The starting design was a 93-residue helical minibinder, set against nitrogen regulatory protein P-II from Sphingomonadales.

Target sequence: MIETTPRERIEVLVDAPLAPRLADMAEAAGITGHTLIRTESGRGRHGDWSEDLISGATAKYIFLTIANPDRAETFLQMIAPLLDSHGLVVLRSTVDVIRPERF

Starting design: MSVEERGEEMIKKVDKILGDHLEAILKYKNDPKKWREKKKELLKKYRKGLKEIRKIIEEVKKKSDDKELLIKLFEYAEAAEKDIKEIEEQLAQ

Binder helix 1 lay against the target's helices: D15 paired with target R21, while L22, I25 and L26 covered a largely nonpolar patch around target M25, P81 and L82. On helix 3, Y76 and A79 rested on target P17, I71 and F74 met the target loop at I54, and E75 and K82 formed salt bridges with target R38 and D15. All structures and outcomes here were computed from predicted binding interfaces, not measured.

## Design 1

K16I/Y76I/E86P reduced predicted binding, and no reliable pose emerged. Removing the Y76 ring from target P17 or putting proline into helix 3 could each have contributed.

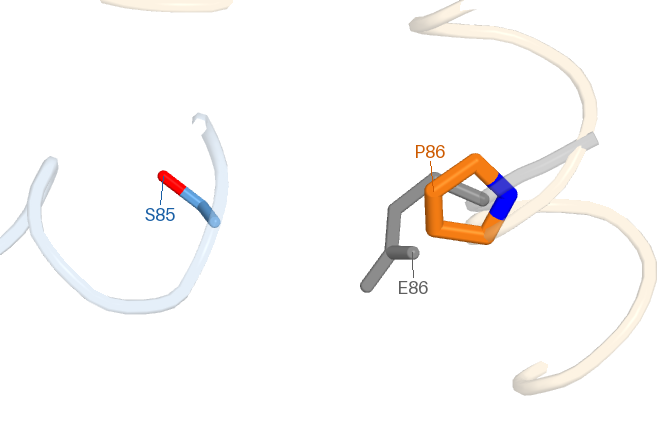
E86P near target S85, overlaid on the earlier pose, with the old side chain gray, the new one orange and target residues blue. Here and below, any dashes link polar atoms that lie close in one sampled model; the text counts only contacts that most of the models share.

## Design 2

D15Q/F74E/E75T was inferior by the score. The binder could not be placed confidently, perhaps because it gave up the charges paired with target R21 and R38 and the ring against target I54 and S55.

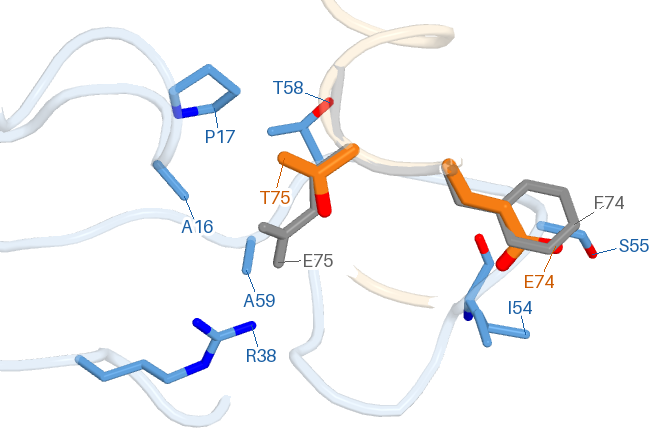
E75T and F74E overlaid on the earlier pose, near target R38, I54 and S55.

## Design 3

With L26H/F74M, predicted binding was essentially unchanged, so the start remained the running best. H26 kept target P81 and added a hydrogen bond to the target M78 backbone, while M74 traded target I54 and S55 for L53.

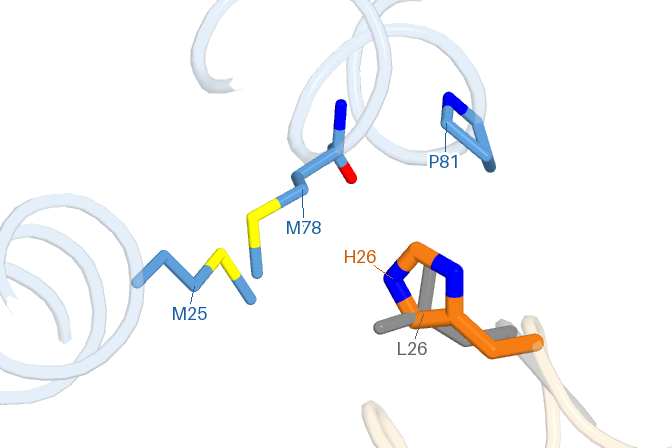
L26H beside target M25, M78 and P81.

## Design 4

I11L/I25R/D83K was expected to reduce affinity, and its pose was uncertain. Of the replaced residues, only I25 had packed firmly, against target P81 and L82, a nonpolar surface that probably suited arginine poorly.

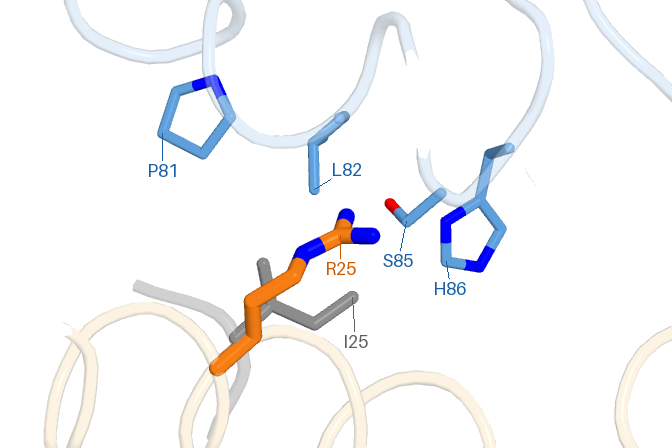
I25R overlaid on the earlier pose, near target P81 and L82.

## Design 5

I25A/E75K was predicted to boost binding and became the running best. Position 75 gave up its salt bridge to target R38, but the lysine lay along target A16, P17 and A57 and hydrogen-bonded to Y61, a good use of a long chain with a polar tip. The smaller A25 only grazed the target. The pose shifted, bringing binder L18 onto target P17 and binder H21 onto target H86. Neither mutation could be credited alone.

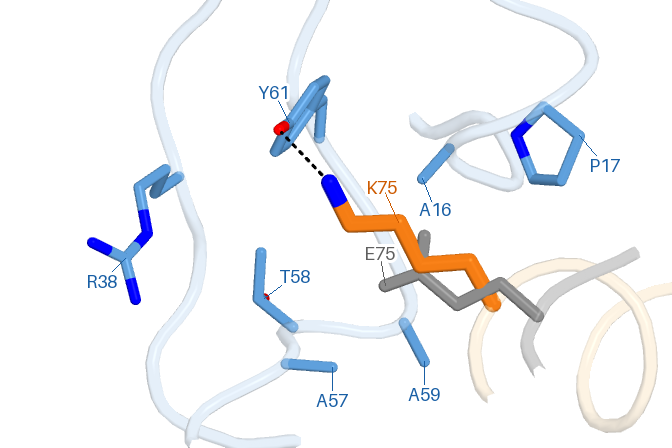
E75K among target A16, P17, R38 and Y61.

## Design 6

L22F/Y76V greatly reduced predicted binding and left no dependable pose. Valine may have been too short to replace tyrosine on target P17, although the new ring at 22, where leucine had met target R21 and L82, could also have mattered.

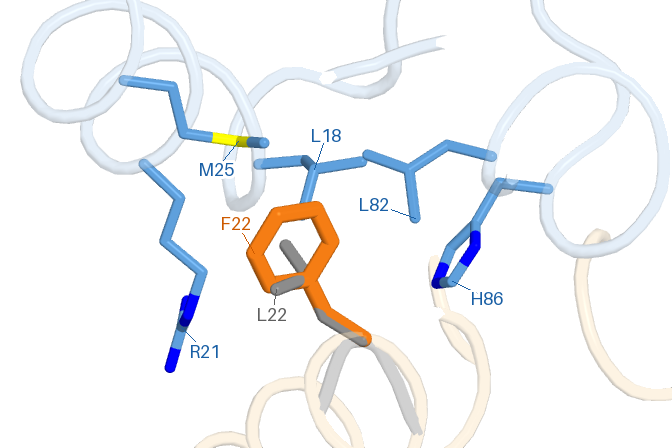
L22F overlaid on the earlier pose, near target R21 and L82.

## Design 7

F74H/Y76N/E89K was far inferior by the score, with no convincing placement. Two packing residues became more polar, and the glutamate paired with target R45 became a lysine likely to repel it.

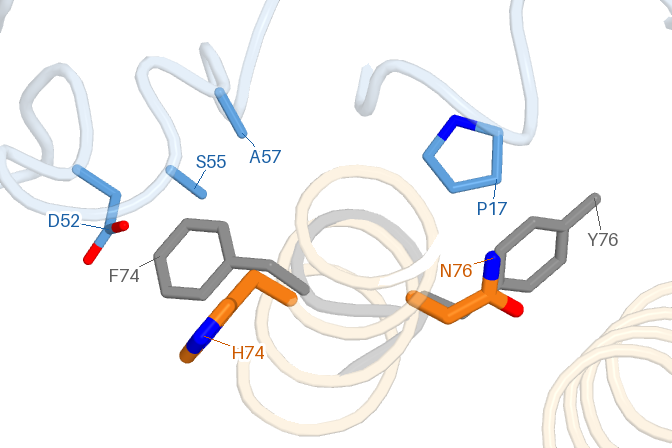
F74H and Y76N overlaid on the earlier pose, near target P17, D52 and A57.

## Design 8

H21N/W35Q was predicted to diminish binding, and the pose was unresolved. H21 had hydrogen-bonded to target H86 and the S85 backbone, while W35 had leaned on target S85. The smaller amides presumably could not stand in for these rings.

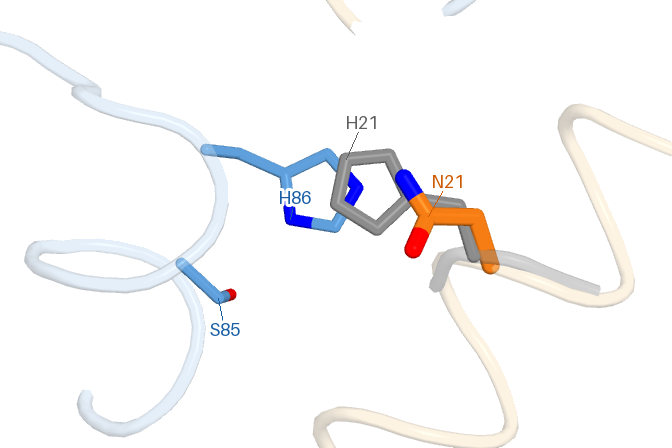
H21N beside target S85 and H86.

## Design 9

D15Y/H21S was expected to reduce affinity sharply. No trustworthy pose remained, plausibly because helix 1 lost two polar anchors together: the salt bridge to target R21 and the hydrogen bonds at target S85 and H86.

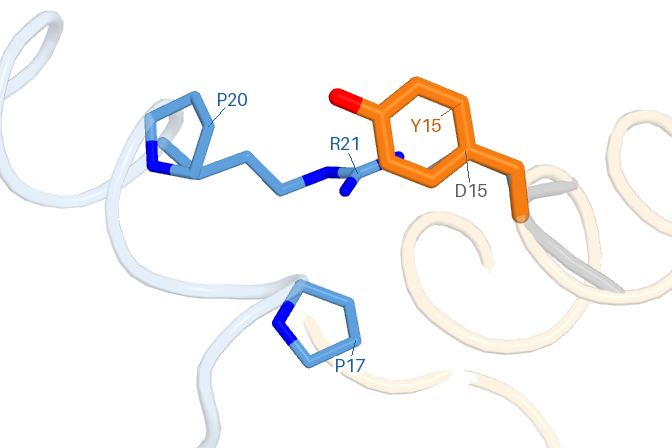
D15Y overlaid on the earlier pose, near target P17, P20 and R21.

## Design 10

L22W/K75R/E86V improved predicted binding, and all three mutations were carried forward. Where leucine had reached target R21 and L82, the broad tryptophan also covered target L18, L22, M25 and H86. R75 kept the hydrogen bond to target Y61 and added one to the T58 backbone, despite the like charge of target R38 nearby. V86 exchanged polar bonds with target R45 and H46 for packing against H46. Broader packing may have outweighed these costs.

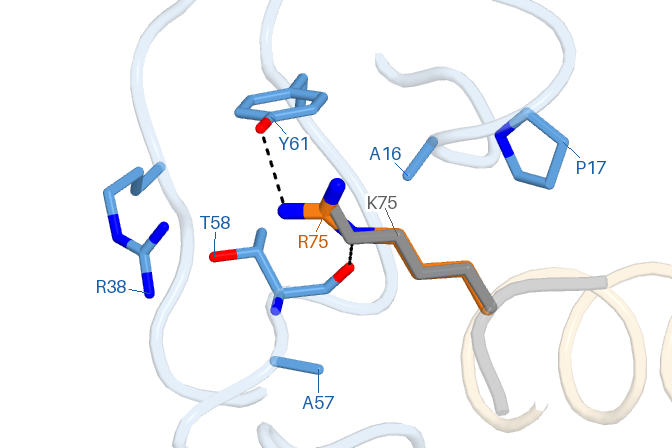
K75R among target R38, T58 and Y61.

## Design 11

A25F/K29I/K82R was predicted to diminish binding greatly, and its placement was unreliable. Phenylalanine may have crowded target P81 and L82, or arginine may have upset the links that K82 made to target D15 and the H86 backbone.

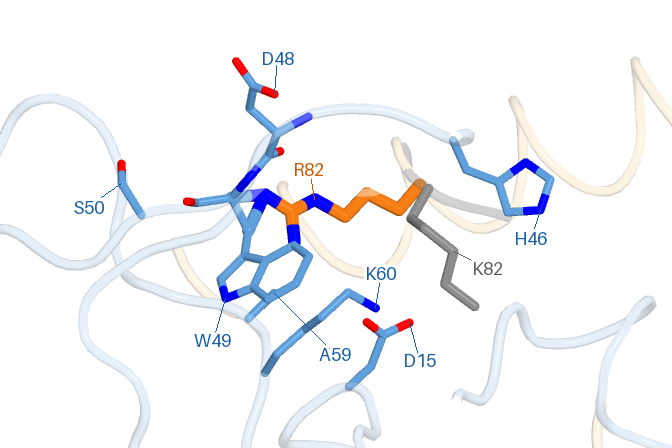
K82R near target D15, H46 and K60.

## Design 12

D15E/V86E/Q90E proved far inferior by the score, without a settled pose. A longer acid might have paired less well with target R21, and E90 put negative charge where glutamine had bonded to the backbone of acidic target D84.

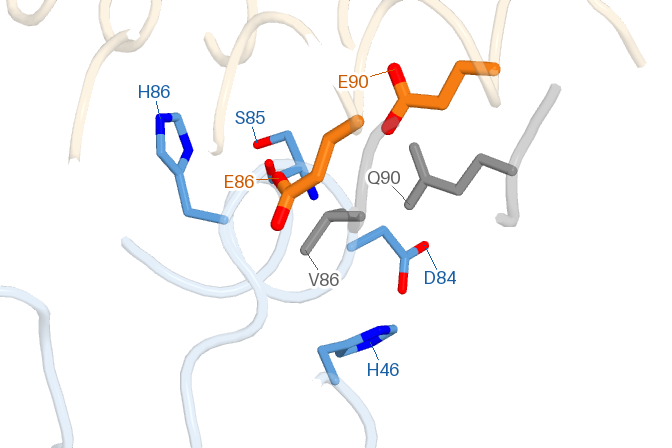
V86E and Q90E near target H46 and D84.

## Design 13

With W22L/D83E, predicted binding was reduced. Leucine reached only target R21 and L82, and binder L18 and L26 lost target P17 and M25, respectively. E83 gained contact with target H86 but stayed near the like-charged target D15. Thinner packing along helix 1 was a plausible cause.

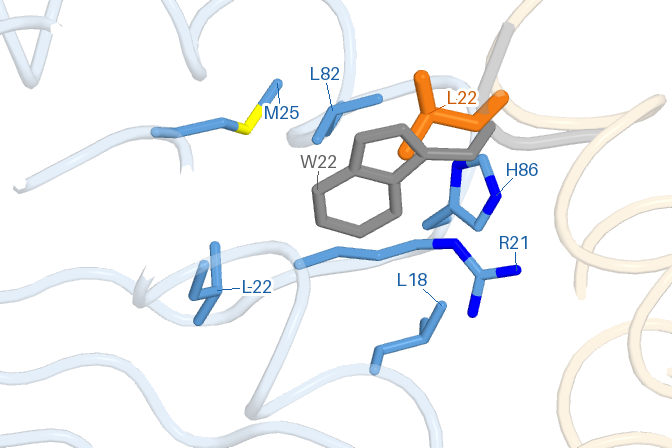
W22L among target R21, M25, L82 and H86.

## Design 14

L18N/A25G/R75I was expected to reduce affinity substantially. I75 touched target P17 and A57 but could not make the hydrogen bonds to T58 and Y61. Binder N18 moved from target P17 to target L18, and glycine may have loosened helix 1. The salt bridge from E89 to target R45 also disappeared.

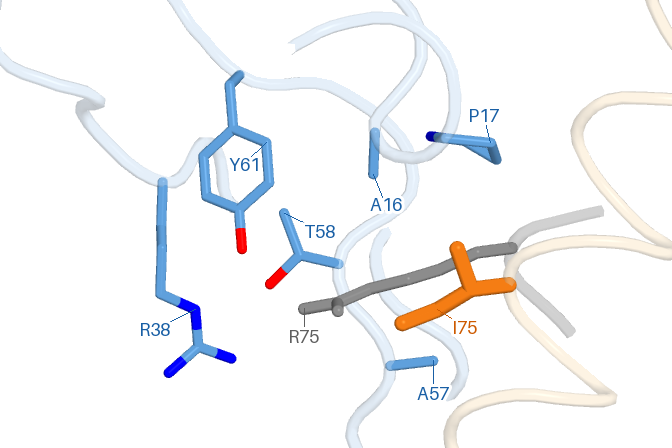
R75I among target P17, A57, T58 and Y61.

## Design 15

W22L/K82A/K85Y was inferior by the score. Packing at 22 shrank again, and alanine removed the salt bridge to target D15. A new hydrogen bond from Y85 to the target R45 backbone apparently did not compensate.

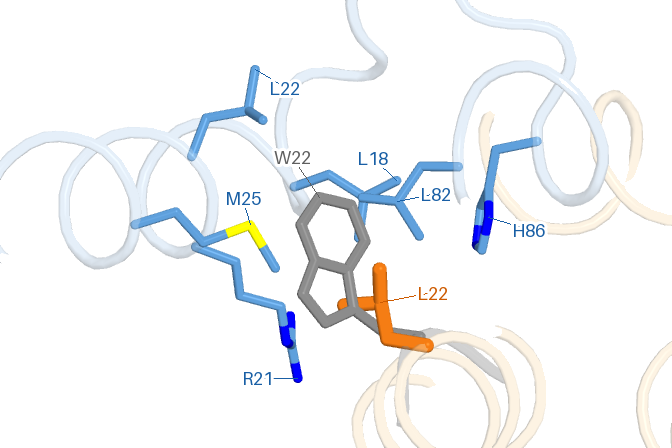
W22L beside target L18, R21, M25 and L82.

## Design 16

H21L/R75T/K85N was predicted to diminish binding. L21 and T75 still touched target H86 and P17, respectively, but both positions lost their hydrogen bonds, suggesting that packing alone served them less well. N85 no longer held target H46.

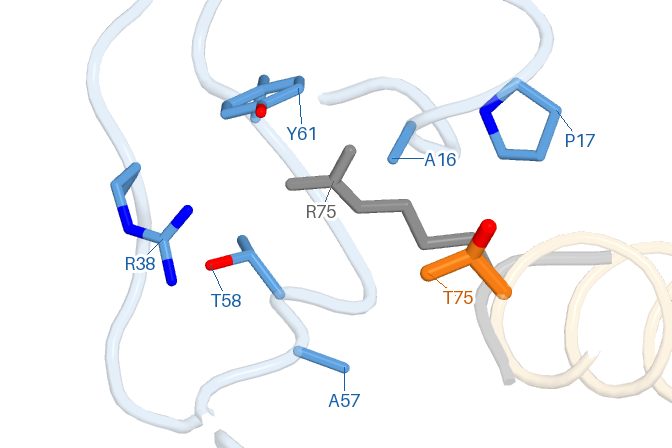
R75T near target P17, T58 and Y61.

## Design 17

After D15Y/V86T, predicted binding was greatly reduced. Y15 lost the salt bridge and hydrogen bond to target R21, and T86 only brushed target H46. Binder E23 paired with R21 instead, but binder L18, H21 and W35 all lost contacts, hinting that the aspartate had helped seat helix 1.

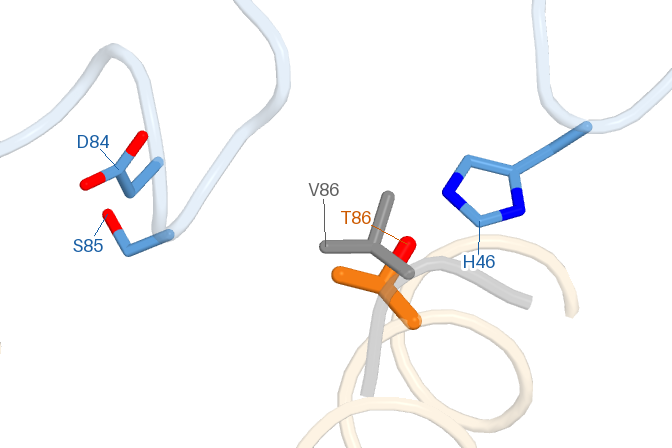
V86T near target H46, D84 and S85.

## Design 18

D15Y/F74Y/E89K was far inferior by the score and gave no credible pose. Losing the acidic partners of target R21 and R45 was a likely reason, and the effect of the added hydroxyl at 74 could not be separated.

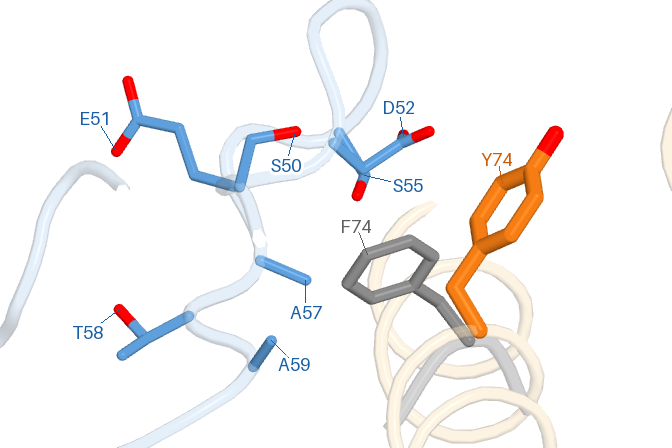
F74Y overlaid on the earlier pose, near target D52, A57 and A59.

## Design 19

W22I/R75K/E78P was expected to enhance affinity and became the running best. I22 retained target R21, L82 and H86, the last of which leucine had missed since the pose shifted. K75 kept the hydrogen bond to target Y61 without the close approach to R38. P78 only skimmed target A59, while I71 and F74 gained target S55. Less repulsion and a resettled loop contact may have helped, but helix 1 lost packing, so the contacts did not fully explain the gain.

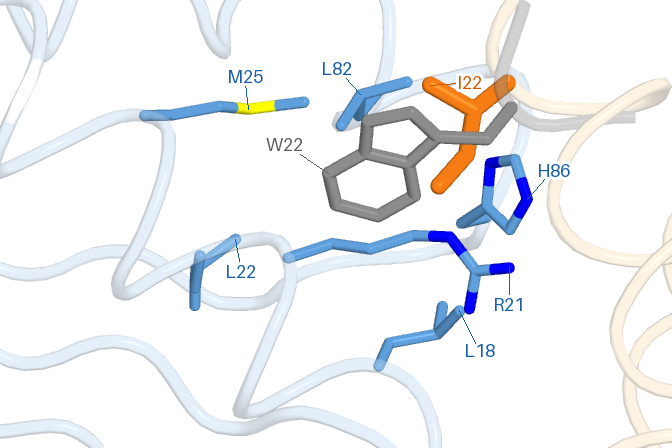
W22I among target R21, L82 and H86.

## What this target wants

Design 19 was the overall best, far superior to the start by the score, and carried L22I/I25A/E75K/E78P/E86V in a confidently predicted interface.

Final design: MSVEERGEEMIKKVDKILGDHIEAALKYKNDPKKWREKKKELLKKYRKGLKEIRKIIEEVKKKSDDKELLIKLFKYAPAAEKDIKVIEEQLAQ

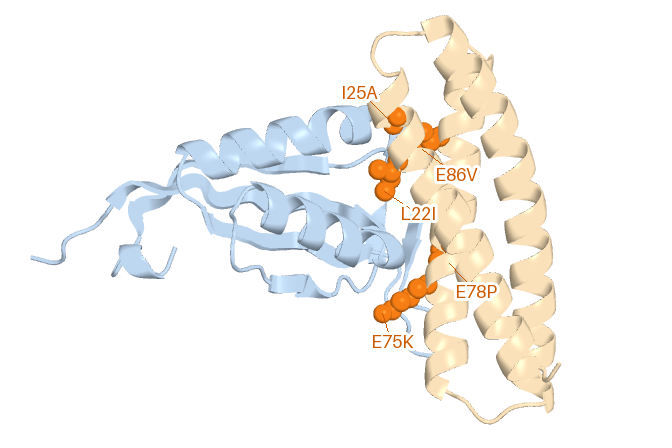
The final complex, with the target pale blue, the binder pale orange and side chains that differ from the start as orange spheres.

Because mutations always came in groups, the preferences at single positions remained inferences. On binder helix 1, the predictions favored aspartate at 15 for target R21, histidine at 21 for target S85 and H86, and a small alanine at 25. Position 22 did best with a hydrophobic residue spanning target R21, L82 and H86. Isoleucine and tryptophan both served, so bulk alone was no guide.

On helix 3, they favored a long hydrogen-bond donor, lysine or arginine, at 75 for target Y61, along with phenylalanine at 74 against the target loop and tyrosine at 76 on target P17. Lysine at 82 and glutamate at 89 complemented target D15 and R45, and valine at 86 covered target H46.

The predictions disfavored designs that replaced binder D15, H21, Y76 or K82, reversed the charge at 89, put arginine or phenylalanine at 25, or left position 75 too short to reach target Y61.